# Refining a minibinder against a NUDIX protein

The starting design is a 70-residue minibinder that rests one helix and one strand against a NUDIX domain-containing protein from the Patescibacteria group.

Target: MRTATHNSTRPTSSLTRGRRQKARIELSAGGIVYQRSAAGPLVAFLLDPYGKWTFAKGHVRRAAGEEPPSAARRETEEEMGLTGLKVIEKLGTTEIWFRDRYHHKGALVHKYITYFLMEAPAGSVGYPEIKEKIKAIAWVPVSEAINFSQYANLRPVLKQAVRRIEEIL

Starting binder: MKKYPPGPLIFRKFLIDLIIPKGVKVKVKIKGNTIYFKDENGNEFSIKLKSKEEAKELLAEIIKKIKENQ

Backbone model:
Amino acid sequence: MRTATHNSTRPTSSLTRGRRQKARIELSAGGIVYQRSAAGPLVAFLLDPYGKWTFAKGHVRRAAGEEPPSAARRETEEEMGLTGLKVIEKLGTTEIWFRDRYHHKGALVHKYITYFLMEAPAGSVGYPEIKEKIKAIAWVPVSEAINFSQYANLRPVLKQAVRRIEEIL
Amino acid sequence: MKKYPPGPLIFRKFLIDLIIPKGVKVKVKIKGNTIYFKDENGNEFSIKLKSKEEAKELLAEIIKKIKENQ
Repeated sequence: MRTATHNSTRPTSSLTRGRRQKARIELSAGGIVYQRSAAGPLVAFLLDPYGKWTFAKGHVRRAAGEEPPSAARRETEEEMGLTGLKVIEKLGTTEIWFRDRYHHKGALVHKYITYFLMEAPAGSVGYPEIKEKIKAIAWVPVSEAINFSQYANLRPVLKQAVRRIEEIL
Repeated sequence: MKKYPPGPLIFRKFLIDLIIPKGVKVKVKIKGNTIYFKDENGNEFSIKLKSKEEAKELLAEIIKKIKENQ
């Protein structure tokens, strides 16, 4: 079981000592997608393999020079079968520190997960990516988005997204 | 706020309770693998499933809930 700590910060000295500090960085990016509609803005959700409504996310391809906004768009388009997403702005980043207990026993991992607000073309539907075991895609009125979300730790990012969508539209 | 157990059953029950609340009239239609909902307040939802068979199964549960609420 992975344990996360809130508000952890990397010691500056560990960065200057190179790779021998045992801290491995994992960078992930995800997206909260909205679209315009005649009935008001809609927010996209996916039903994940655990049966919970949430958002797409995945590792940033650092070795290929990929930046977090590009990763968020790529992962969301792949997992939700969407195209033409436009990245609007960064919503927030979470940080966790944990020790890998299975493959790299004892390795300290520092994981960043950054979420971005994205706009889909009006009329977008998408499809659940079977290779990632996504079970369904939903488009939900912005007024119901917070009630629809099933991971409590994502509520601050989702609340920020809702505020921004309402300001933009 | 209700707590729901995890798993496939909770997916359908949680969803149905949220989008078909008691006392609210909801119209539903299916197109391909997508179910579209419109309530009497003008709110519009859609849910796309991975197959037409799964969409038809969910639609049947939705219709049952609508009738139970009447």

The binder's first helix sets Phe11, Phe14, Leu15 and Leu18 against a largely hydrophobic target patch around Leu47, Trp53 and Phe148. In its third strand, Ser46 and Lys48 form backbone hydrogen bonds with target Trp139 and Ile137, respectively. Just beyond, binder Lys50 meets target Pro128.

All structures and binding outcomes here are computed, not measured. Each trial mutates the working design, meaning the best so far, and is compared with it.

## The pairing strand and the helix face

Q: Is predicted binding better after Thr34Phe and Lys48Phe?

A: No, it is far worse. Binder Lys48 originally lies against target Val125 and Tyr127 and hydrogen-bonds to the Gly126 backbone, while binder Thr34 grazes Val125. The variant cannot be placed reliably on the target, so neither mutation can be singled out.

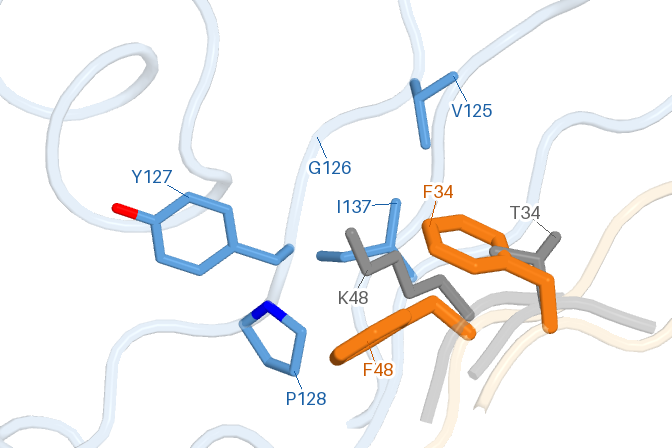
Lys48Phe and Thr34Phe near target Val125, Gly126 and Tyr127, with old side chains gray, new ones orange and target residues blue. Only one of the repeated predictions is pictured each time, with dashes for its possible hydrogen bonds; the discussion ignores those that don't recur across predictions.

Q: Should the Phe14Leu, Glu44Val variant bind more tightly than the working design?

A: No, far less tightly. Binder Phe14 contacts target Trp53 and Gln150, whereas leucine finds no lasting partner, although binder Leu15 now reaches Trp53. Binder Val44 only brushes target Ala39 and nearby residues. The missing aromatic ring is a plausible cause.

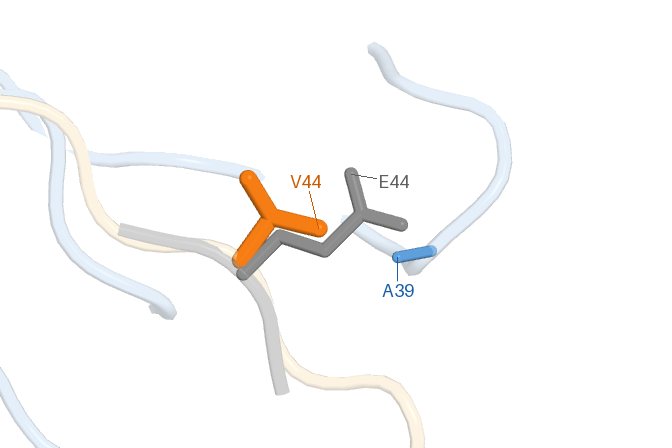
Glu44Val beside target Ala39.

Q: Is the Gly7Asp, Phe14Tyr, Leu49Ile variant predicted to bind better, worse or the same?

A: Much worse. Binder Tyr14 trades packing against target Trp53 and Gln150 for a hydrogen bond to the Asn147 backbone, suggesting that the hydroxyl draws the ring out of place. The other two positions have only faint contacts to lose.

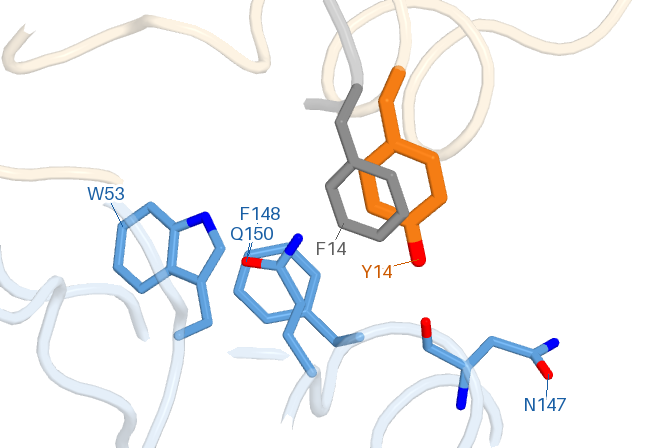
Phe14Tyr among target Trp53, Asn147, Phe148 and Gln150.

Q: Is modelled binding diminished by Phe45Tyr and Lys50Gln?

A: No, it is enhanced, and both mutations enter the working design. Binder Tyr45 keeps the contacts with target Val140, Pro141 and Glu144. Binder Gln50 extends beyond target Pro128 to Ile130 and Lys135 and hydrogen-bonds to the Ile134 backbone. A neutral amide may suit the neighborhood of Lys135 better than another positive charge. Binder Asn43 and Ile47 also gain contacts, with target Pro141 and Trp53 respectively.

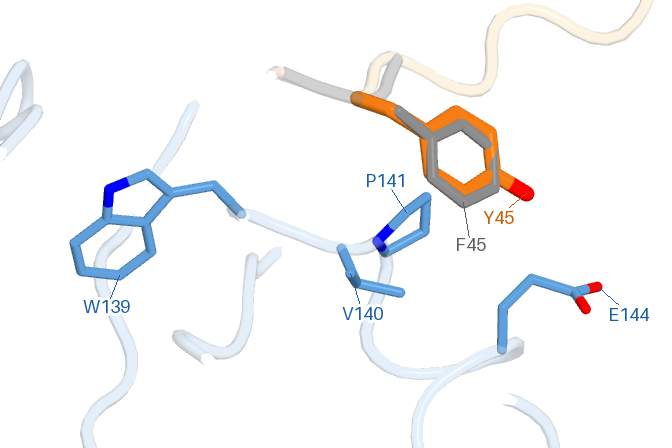
Phe45Tyr beside target Val140, Pro141 and Glu144.

Q: Should the Pro8Leu, Phe14Tyr, Leu49Gln variant bind worse than the working design?

A: Yes, far worse. Binder Phe14 now touches target Trp53, Phe148 and Gln150, and tyrosine retains only Gln150. Binder Leu18 also loses target Asn147, while the new Leu8 and Gln49 make only glancing contact. Again, the hydroxyl seems ill suited to this aromatic patch.

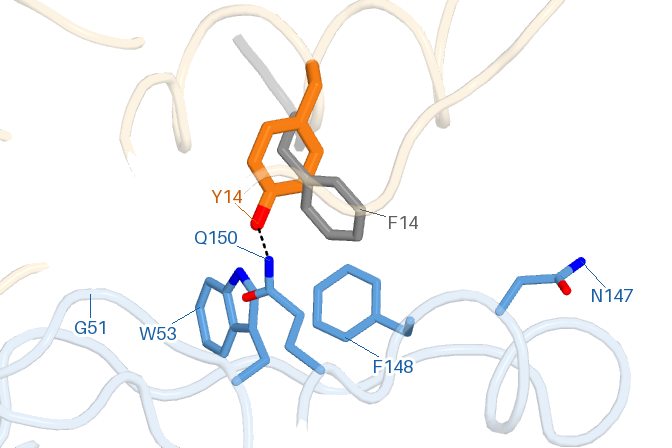
Phe14Tyr with target Trp53, Phe148 and Gln150.

Q: What happens to predicted binding with Phe11Gln and Glu44Val?

A: It weakens. Binder residue 11 leaves target Leu47 and hydrogen-bonds to Gln150 and the Gly51 backbone. Binder Ile47 loses target Trp53, while Val44 stays against target Ala39. The new polar bonds apparently do not repay the lost hydrophobic packing.

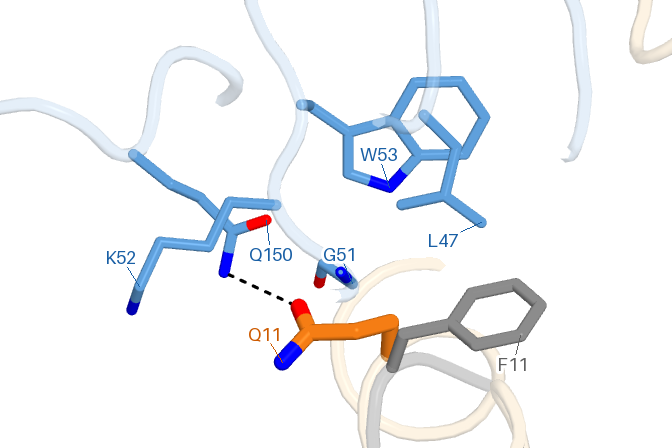
Phe11Gln among target Leu47, Gly51 and Gln150.

## Along the strand and into the loop

Q: Is computed binding better after Ser46Trp and Lys48Phe, or not?

A: It is much worse. Both binder positions normally pair with the target backbone, at Trp139 and Ile137. Two bulky rings might obstruct that pairing, but there is no trustworthy bound structure to confirm this.

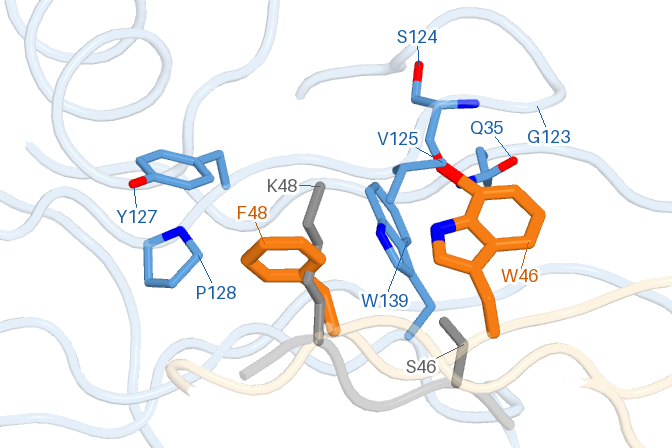
Ser46Trp and Lys48Phe near target Val125, Tyr127 and Trp139.

Q: Is the Leu18Ile, Ile20Val, Lys48Arg variant expected to bind more tightly?

A: Yes, more tightly, and all three mutations are carried forward. Binder Arg48 preserves lysine's packing and hydrogen bonds and adds target Pro128. Binder Ile18 keeps target Phe148 but drops Asn147, and position 20 stays off the interface. Arginine's longer reach may explain the gain, though this trial does not isolate it.

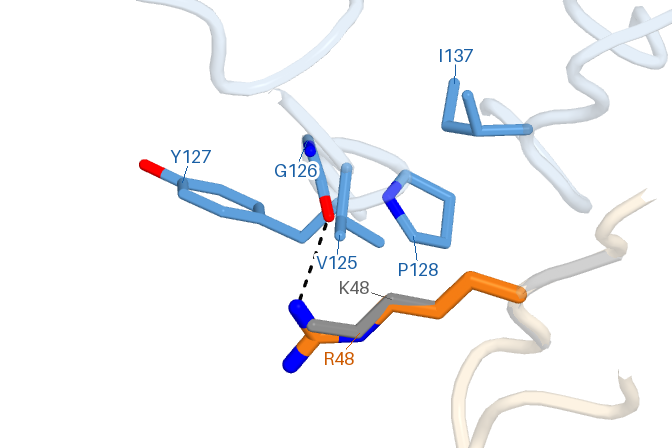
Lys48Arg alongside target Val125, Gly126, Tyr127 and Pro128.

Q: With Glu44Val and Ser46Ile, is predicted binding better, worse or the same?

A: About the same, so neither is kept. Binder Val44 still meets target Ala39. Binder Ile46 retains its backbone bond to target Trp139 and now leans against that residue too, without evident benefit.

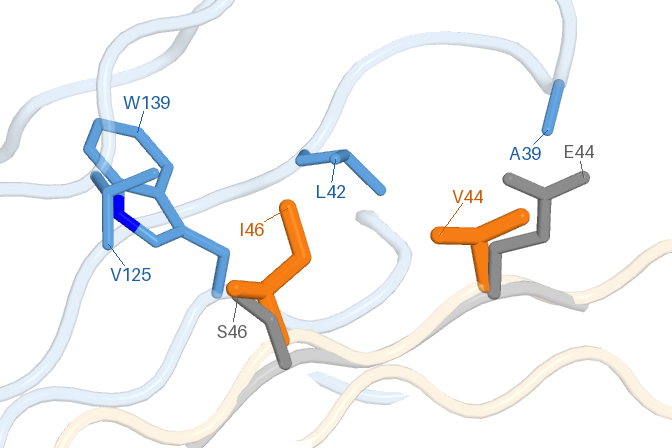
Glu44Val and Ser46Ile near target Ala39 and Trp139.

Q: Do Phe14Leu and Gln50Tyr diminish modelled binding?

A: Yes, they do. Binder Leu14 loses target Trp53 and Phe148 and merely skims Gly51 and Gln150. Binder Tyr50 keeps only target Ile130, forfeiting the Ile134 hydrogen bond. Elsewhere, binder Ile19 gains target Phe148 and binder Ile47 loses target Ala138. Either mutation could be costly.

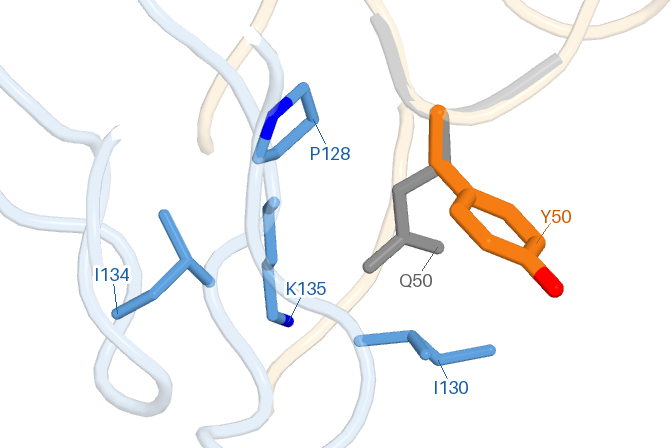
Gln50Tyr by target Pro128, Ile130, Ile134 and Lys135.

## The helix edge and the start of the strand

Q: Should we expect worse binding from Phe11Gln, Asn33Asp and Asn43Asp?

A: Yes, worse than the working design. Binder Asp43 still touches target Pro141 but brings a negative charge near target Glu144, which may repel it. Binder Gln11 retains target Leu47 this time and adds Gly51, so losing Leu47 cannot explain both glutamine results. Binder Asp33 makes no lasting contact, and binder Ile47 loses target Ala138.

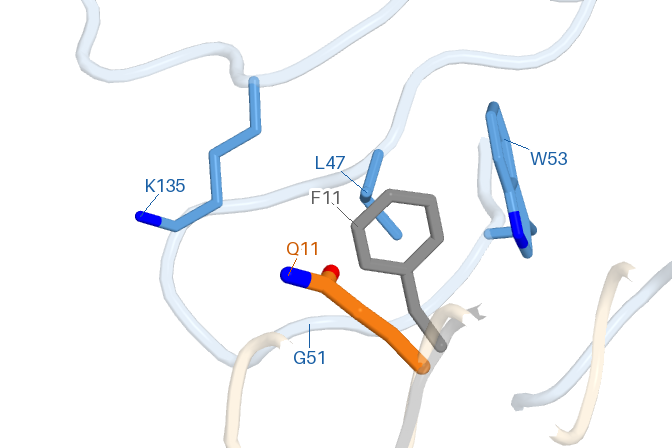
Phe11Gln near target Leu47, Gly51 and Trp53.

Q: What happens to computed binding if we go with Phe11His and Glu44Phe?

A: It is roughly unchanged, and the working design stands. Binder His11 holds target Leu47 and adds Gly51, hinting that a more polar ring can serve here. Binder residue 44 switches from target Ala39 to Leu42.

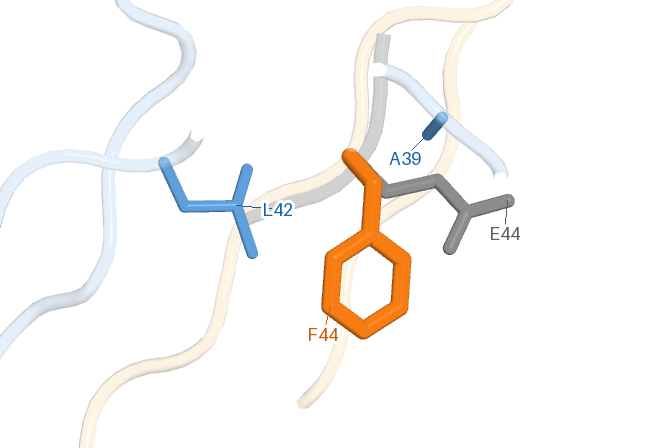
Glu44Phe with target Ala39 and Leu42.

Q: Is predicted binding better after Asn43Trp, Glu44Phe and Tyr45Met?

A: No, it is far worse. The binder shifts on the target: its Trp43 leaves target Pro141, which its Phe44 now meets. Binder Met45 keeps target Val140 and Pro141 and adds Phe148, while binder Ile47 loses target Ala138. Reshaping three consecutive side chains may unseat the strand.

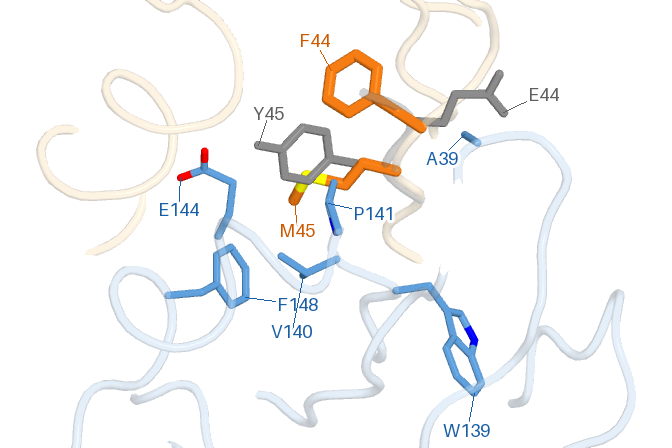
Tyr45Met and Glu44Phe near target Val140, Pro141 and Phe148.

## The strand and its flanks

Q: Should the Tyr45Phe, Gln50Met variant bind more tightly than the working design?

A: No, less tightly. Binder Met50 preserves glutamine's packing but lacks its hydrogen bond to target Ile134. Binder Phe45 keeps its neighbors and adds target Glu144, while binder Ile47 loses target Ala138. This suggests the amide matters, although losing the tyrosine hydroxyl could also contribute.

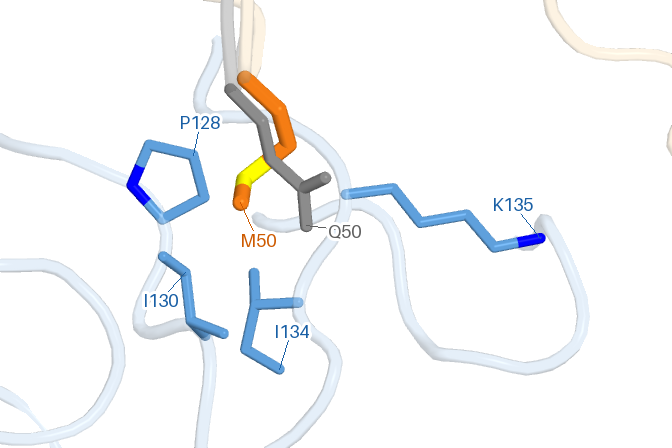
Gln50Met among target Pro128, Ile130, Ile134 and Lys135.

Q: Is the Pro6Phe, Glu44Val, Ser46Ile variant better, worse or the same in predicted binding?

A: Essentially the same, so it is not adopted. Binder Val44 adds target Leu42, binder Ile46 settles against target Val125 and Trp139, and binder Phe6 finds no steady partner. The backbone bond at position 46 survives, and extra hydrophobic contact again brings no clear gain.

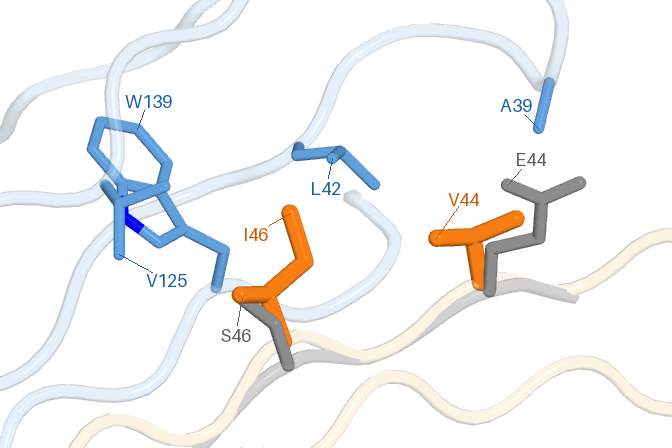
Glu44Val and Ser46Ile with target Ala39, Leu42, Val125 and Trp139.

Q: Is computed binding diminished in the Phe14Ser, Arg48Met variant?

A: Yes, it is diminished. The binder's small Ser14 loses all the ring's contacts. Binder Met48 still pairs with target Ile137 but gives up Val125 and the Gly126 hydrogen bond, which a methionine side chain cannot donate. Binder Ile47 also loses target Ala138. The two mutations' effects cannot be separated.

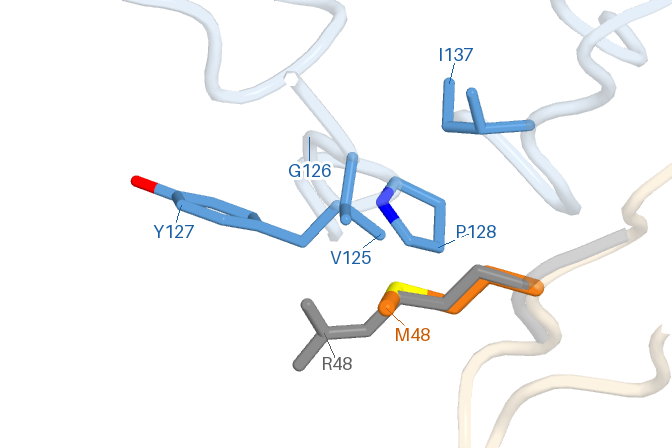
Arg48Met beside target Val125, Gly126, Tyr127 and Ile137.

## The whole interface

The best design carries Leu18Ile, Ile20Val, Phe45Tyr, Lys48Arg and Lys50Gln, and is predicted to bind far better than the start, through a confidently modelled interface.

Final binder: MKKYPPGPLIFRKFLIDIIVPKGVKVKVKIKGNTIYFKDENGNEYSIRLQSKEEAKELLAEIIKKIKENQ

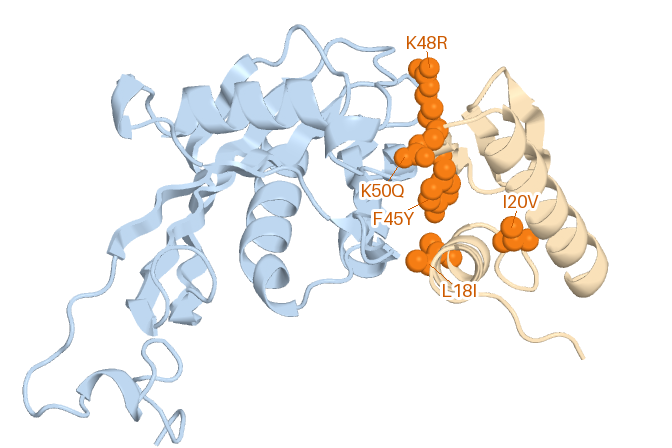
The final complex, with the target pale blue, the binder pale orange and side chains that differ from the start as orange spheres.

The predictions favor a hydrophobic helix face, with binder Phe14 against target Trp53, Phe148 and Gln150, supported by binder Leu15, Ile18 and a ring at position 11. Along the strand, they favor backbone pairing through binder positions 46 and 48, and an aromatic residue at 45 over target Val140 and Pro141. They also favor side chains able to hydrogen-bond to the target's loop backbone: a long, positive one such as arginine at 48, and glutamine at 50.

Because mutations came in groups, the cautions are inferences. On the binder, the predictions argue against leucine, serine or even tyrosine at 14, glutamine at 11, negative charge at 43, phenylalanine at 48, and losing the hydrogen bonds at 48 or 50. Positions 44 and 46 tolerate moderate hydrophobic changes without predicted gain, but several bulky additions along the strand are best avoided.